# Shaping a minibinder against Streptococcus FlgN

Target, the FlgN protein from Streptococcus: MLIINEELLAIDQAIDSLVLHFLRLPEVENYRLKRQKLENTRELQELLLEFQELKESYDKAKEYESFRPDVRDLKRQVLRMKRQIDLNEVVIGYRQAEFDLQIILASLGEEVAQAISNQIFIDTRLPLAPHKPHHKKGDTNIKEKMSHD

Starting design, a 93-residue minibinder: DNKAFLFFLFLFFKIFFKIFEDLIRDDDDDDDDERRFRRFSKRSRRFEEAKEAVLRIIEEEAEDAESPDEFSKAFDEVQSIMFRAVFGDDFDD

Here is the predicted structure of the unmutated complex.
Amino acid sequence: MLIINEELLAIDQAIDSLVLHFLRLPEVENYRLKRQKLENTRELQELLLEFQELKESYDKAKEYESFRPDVRDLKRQVLRMKRQIDLNEVVIGYRQAEFDLQIILASLGEEVAQAISNQIFIDTRLPLAPHKPHHKKGDTNIKEKMSHD
Amino acid sequence: DNKAFLFFLFLFFKIFFKIFEDLIRDDDDDDDDERRFRRFSKRSRRFEEAKEAVLRIIEEEAEDAESPDEFSKAFDEVQSIMFRAVFGDDFDD
């Protein structure tokens, strides 16, 4: 529905209010704290930079891996460093907070879709029952998203 | 009503964009470390590219969308683009 200037302003103000309340959620605050800890952990930032450089070197040479032992050694170094990063407690905490934030963002999207689509199912709910014949090109789409989000 | 779906996509895009713009802005605490600045610039760049990709999808749906399934797929694509831009590949692939 196309909405003109006064209604668009009211909707924009409601969006701003929603955004402000969303940004106060514990998951958002925890994400900010974990991100800040990640950014401020100097030895981890140095490790991430070293990993990036090593990975770039391997990526440039990886097509020669099958017959160059030094490229195979480089791959092993990349994998060891990646494991070191993945097991770092600050990284684990950050990834958990990021996942938790993604979940509430997906839930927000679903709630907005529900508020609009009570006549039409367009997200993680059951496919809409056809109330008119489909064109032939779309006759198998009904069951694609039966699972939870 | 096809315009309801288009309005929904646009509404979702505006909400998501405002949330992530605020989150990205909080990264610029007065530290002028070049390492942090470089990562911030990459994240900001990906976010701007995602906004353009989302707007193209909205324009395509305004012209072409004829079924609820097409809108559902467009919504999933928009959400995937925005999530990848913000959460994908911050420090490893």

The site is largely helical. The binder's first helix lies along target residues including I15, V19 and L105, its third helix meets Q102 and G109, and its C-terminal tail reaches L48 and Y94. All structures and binding effects here are computed, not measured. Mutations always name binder residues, and each variant is compared with the working design, the best so far.

## The first helix and its neighbours

What happens with K18F and D26E?

Predicted affinity falls. Binder K18 pairs with the target's D16 and lies against I15 and V19. Phenylalanine touches target V19 and L23 but cannot form that salt bridge. E26 also loses the bridge D26 makes to target R32, and the pose shifts. Either loss could matter.

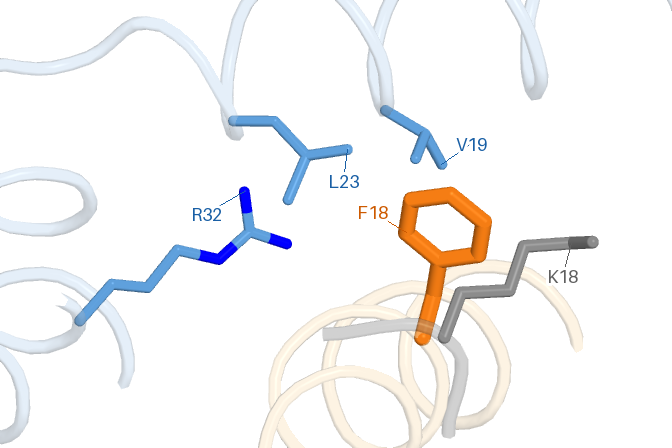
K18F near target V19, L23 and R32, with the old binder laid onto the new pose, the old side chain gray, the new orange and target residues blue. Dashes in these pictures mark polar contacts in a single prediction; only those that persist from model to model count as bonds in the text.

How do F20W and F75R fare?

They are expected to hurt badly, and no reliable complex emerges. The original phenylalanines rest on target L105 and G109, respectively. Extra bulk or a charge at these nonpolar contacts may be responsible.

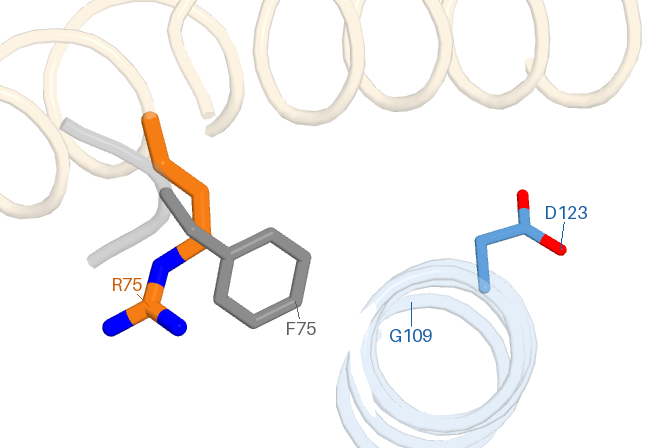
F75R with target G109 and D123.

What about A4K with K18R?

Predicted affinity holds steady, so the working design stays. R18 keeps lysine's contacts with target I15, V19 and D16 and adds a salt bridge to D12, suggesting that either long, positive side chain suits this spot. K4, replacing an alanine with no lasting contact, only grazes target Q119.

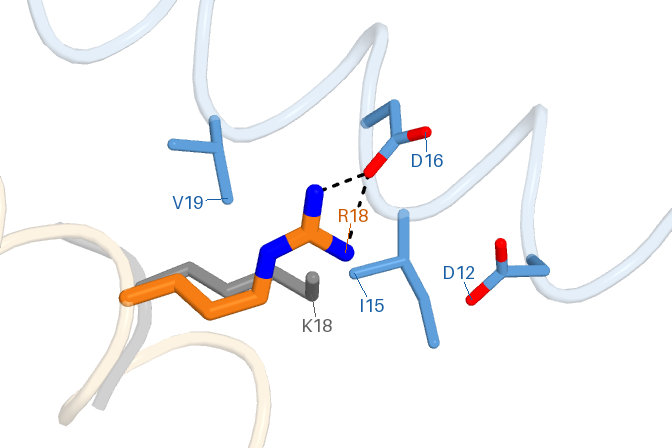
K18R with target D12, I15, D16 and V19.

What do K42L and F75I do?

Little changes in predicted binding, and neither is kept. Position 42 stays clear of the target with either residue. I75 gives up the ring's contact with target G109, which therefore seems dispensable.

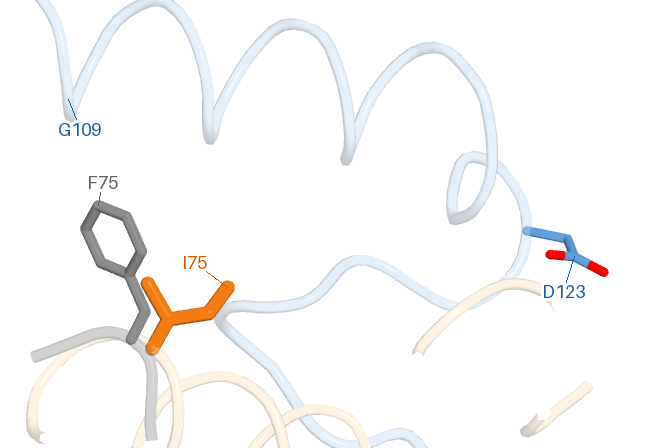
F75I with target G109 and D123.

What follows from K18Q and L23F?

Predicted affinity falls sharply, leaving no dependable pose. Glutamine removes the charge facing target D16. Binder L23 fits against the target's L23 and R32, with a backbone hydrogen bond to R35, and a ring may crowd that space. The two effects cannot be separated.

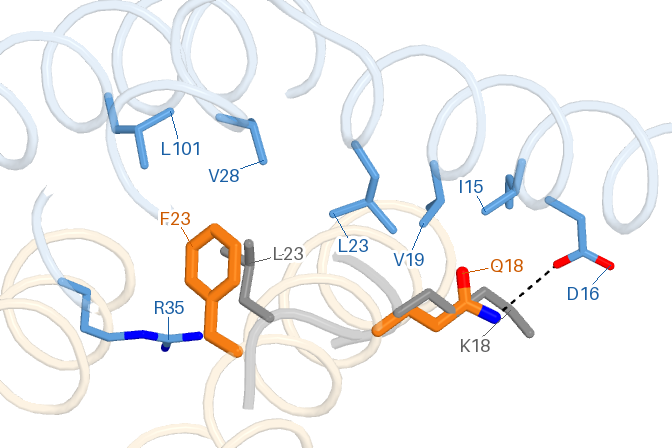
L23F and K18Q with target D16, V19, L23, R35 and L101.

How does the binder respond to A4H and I19V?

The pair is expected to hurt. Binder I19 spans target V19, F22 and L105, whereas the shorter valine reaches only F22. The pose shifts, and binder D26 loses its bridge to target R32. Since H4 merely brushes target D123, an underfilled hydrophobic patch is the likelier cause.

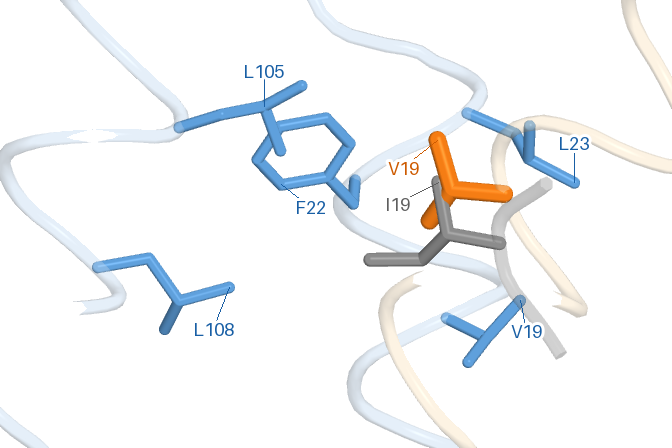
I19V with target V19, F22 and L105.

## The tail and the third helix

What comes of F16D and F91L?

A large drop in affinity is predicted, with no trustworthy pose. Aspartate puts a charge where F16 rests on target L105. Leucine offers less surface than F91, which nestles among target L48, V91, Y94 and R95. Both plausibly weaken hydrophobic packing.

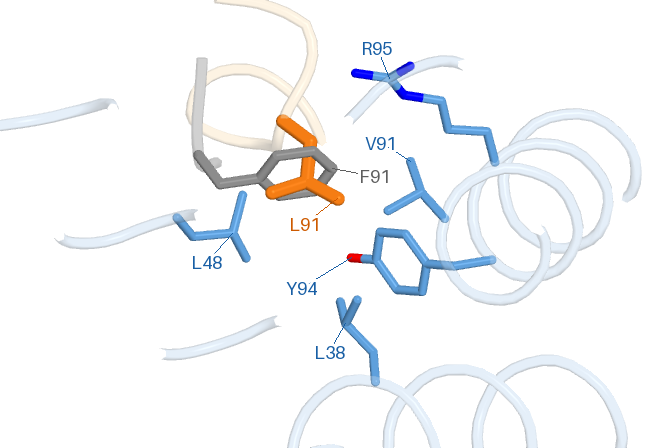
F91L with target L48, V91, Y94 and R95.

What is the effect of D89E and D93Q?

Predicted affinity rises, and this variant becomes the working design. D89 has no lasting contact, but the longer E89 lies against target Y94 and hydrogen-bonds to it, which may explain the gain. Position 93 skims target K55 before and after. The pose shifts, costing binder D26 and D27 their bridges to target R32 and R35.

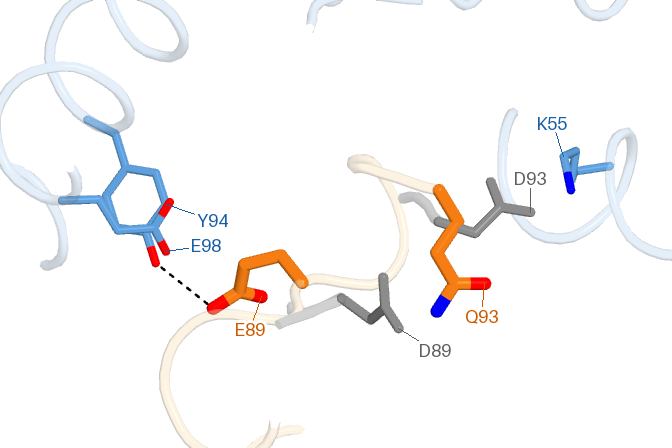
D89E and D93Q with target K55, Y94 and E98.

Where do D76T and F91W lead?

They are expected to help, and both are carried forward. D76 hardly touches target H134, while T76 packs against D123 and hydrogen-bonds to its backbone. In a shifted pose, W91 keeps target L48 and Y94 and trades L38, F51 and R95 for I85 and V91. The broader ring may suit this hydrophobic pocket, though either mutation could supply the gain.

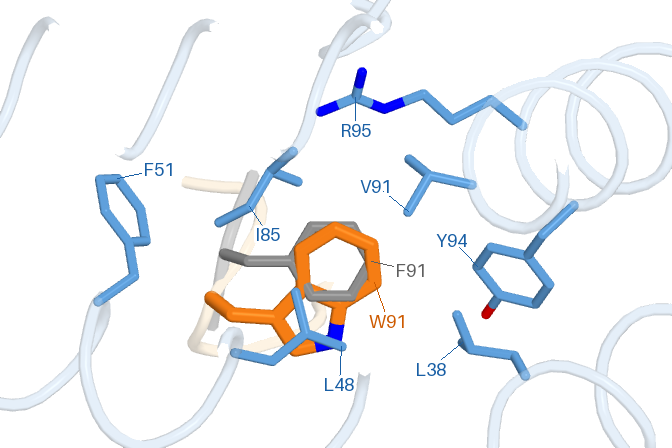
F91W with target L48, F51, I85, V91 and Y94.

What happens when K18L joins F87N?

Predicted affinity falls steeply, and the pose moves. L18 retains target V19 but loses I15 and the D16 salt bridge. N87 hydrogen-bonds to target Y31 and makes a backbone hydrogen bond with Y94, yet abandons the ring's packing on L101, Q102 and L105. The new polar bonds apparently cannot offset these losses.

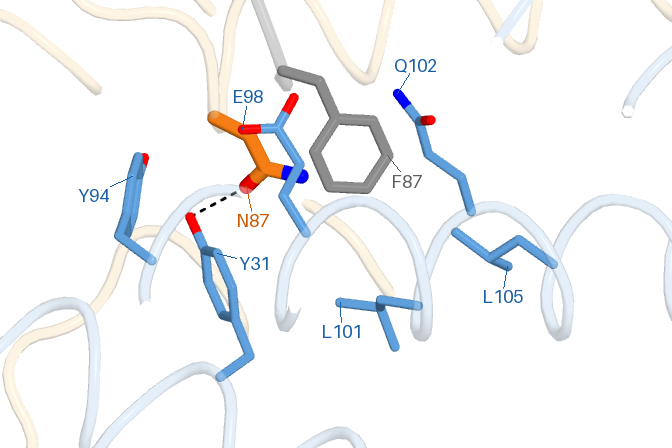
F87N with target Y31, Y94, L101, Q102 and L105.

How do R36H and Q79Y compare?

Predicted affinity is essentially unchanged, and the pair is set aside. H36 loses arginine's faint contact with target N40. Y79 touches target T124 and P127 instead of glutamine's partner, I122, while binder I19 and F83 slip off target L105. Gains and losses may cancel.

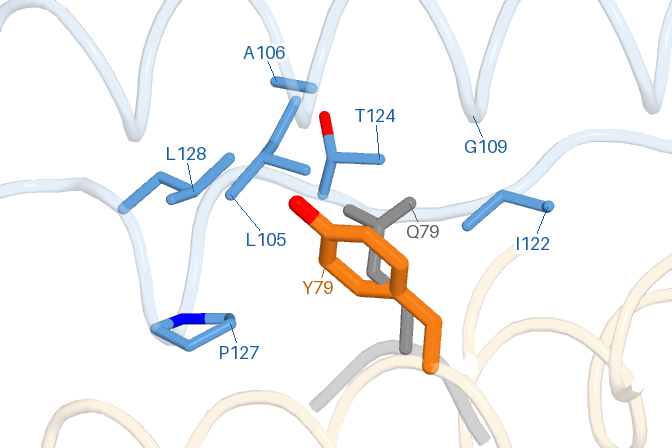
Q79Y with target L105, I122, T124 and P127.

What do S41E and D90E bring?

Predicted affinity rises, giving a new working design. Position 41 stays off the target. D90 only grazes target Q52, whereas E90 packs against it and forms a hydrogen bond, so extra reach probably helps despite the nearby negative charge of target E56. Binder F7 also gains target I116, and F8 gains V112 and A113, as F12 loses contacts.

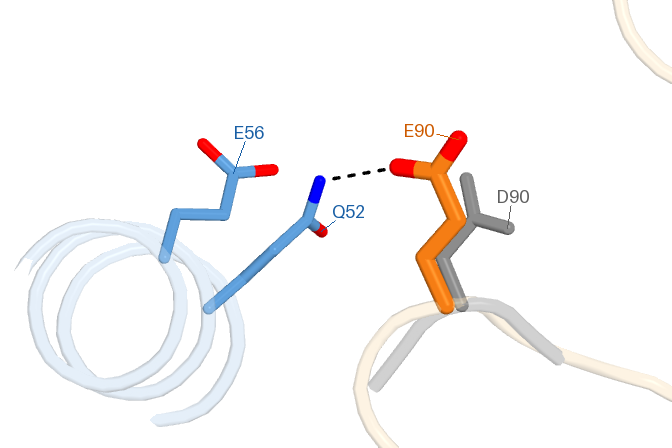
D90E with target Q52 and E56.

## Around the edges of the interface

What results from F5Y with Q79Y?

The combination is expected to hurt. Y5 keeps phenylalanine's contact with target I120 and adds I116 and S117. Y79, replacing a now barely engaged glutamine, meets target I122 and T124 and hydrogen-bonds to the A106 backbone. However, binder F7 and F8 lose their hold on target I116, V112 and A113, which may outweigh the additions.

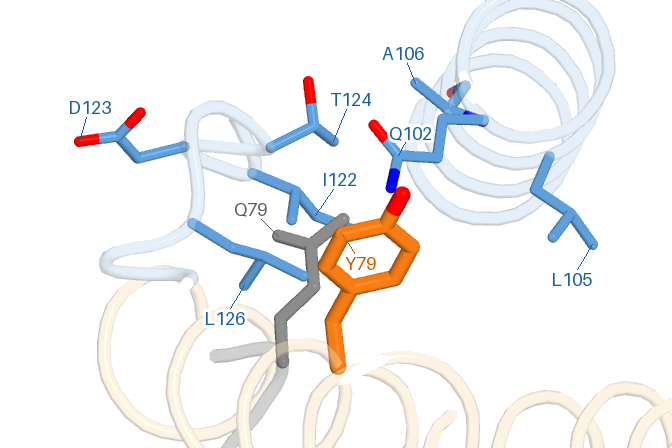
Q79Y with target A106, I122 and T124.

What about R43H and R84Q?

Predicted affinity falls. Binder R43 lies against target R35, despite their like charges, and forms a salt bridge with E39; histidine does neither. Q84 scarcely reaches target L128, on which R84 rests. Length may matter at both positions, and charge at 43.

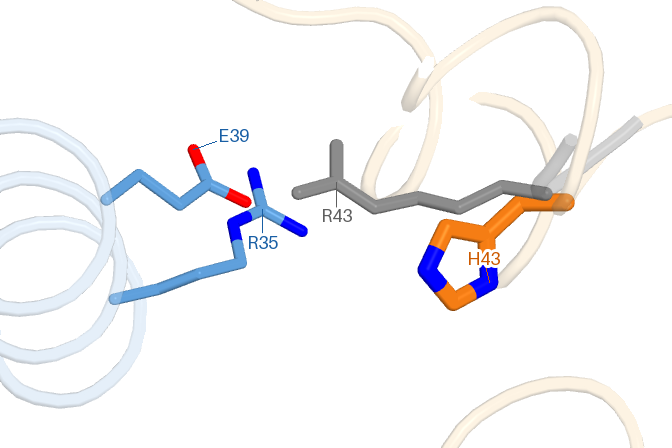
R43H with target R35 and E39.

How does K14R fare alongside Q79Y?

Affinity is predicted to fall. R14 preserves lysine's salt bridge to target D12 but loses I15. Y79 extends to target T124 and P127, and binder F7 and F8 again lose the patch around target V112 and I116.

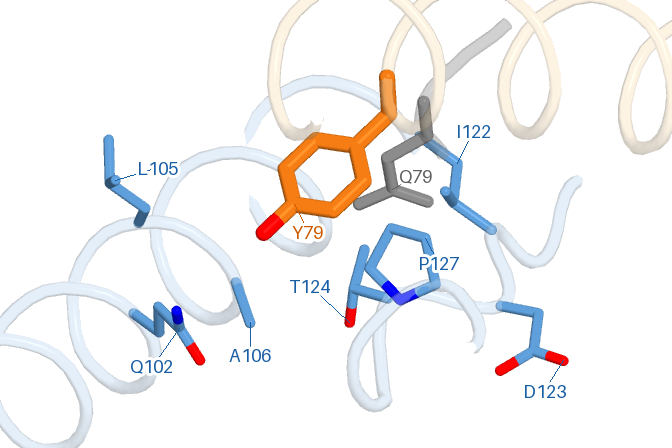
Q79Y with target I122, T124 and P127.

And D22R together with Q79Y?

These are expected to hurt. R22 keeps aspartate's packing on target L23 and backbone hydrogen bond to R32, but forfeits the salt bridge to R32. Y79 meets target I122 and T124, and the same F7 and F8 contacts disappear. That loss accompanies every Q79Y variant of this working design, hinting that tyrosine disturbs the first helix, although it is never tested alone.

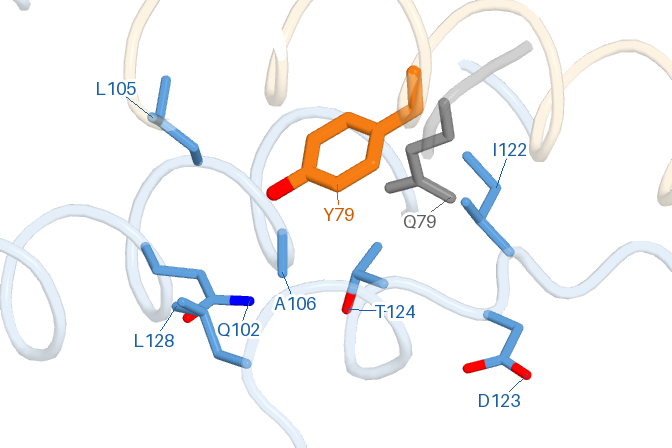
Q79Y with target A106, I122 and T124.

## The whole interface

The best design carries S41E, D76T, D89E, D90E, F91W and D93Q. Its modelled interface is confident, and its predicted binding is far better than the starting design's.

Final sequence: DNKAFLFFLFLFFKIFFKIFEDLIRDDDDDDDDERRFRRFEKRSRRFEEAKEAVLRIIEEEAEDAESPDEFSKAFTEVQSIMFRAVFGEEWDQ

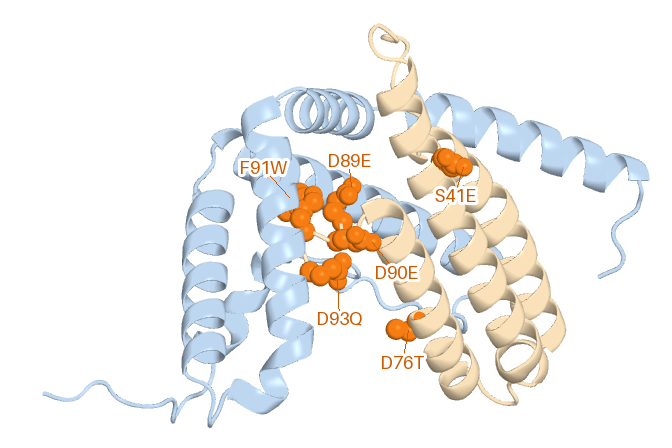
The final complex, with the target pale blue, the binder pale orange and side chains that differ from the start as orange spheres.

What does this target want from a binder?

Because mutations come in pairs, preferences at single positions are inferences. The predictions favor a hydrophobic face: binder F7 and F8 near target I116, and F16, I19, F20, F83 and F87 around target L105. In the tail, they favor a large aromatic at 91, with tryptophan against target L48, I85, V91 and Y94, and the reach of glutamate at 89 and 90.

Around that face, they favor complementary charges: lysine at 14 for target D12, lysine or arginine at 18 for D16, aspartate at 22 for R32, and arginine at 43 for E39. They argue against neutralizing position 18, shrinking 19 or 91, placing polar residues at 16 or 87, and enlarging 20 or 23. Tyrosine at 79 adds contacts but never accompanies a predicted gain.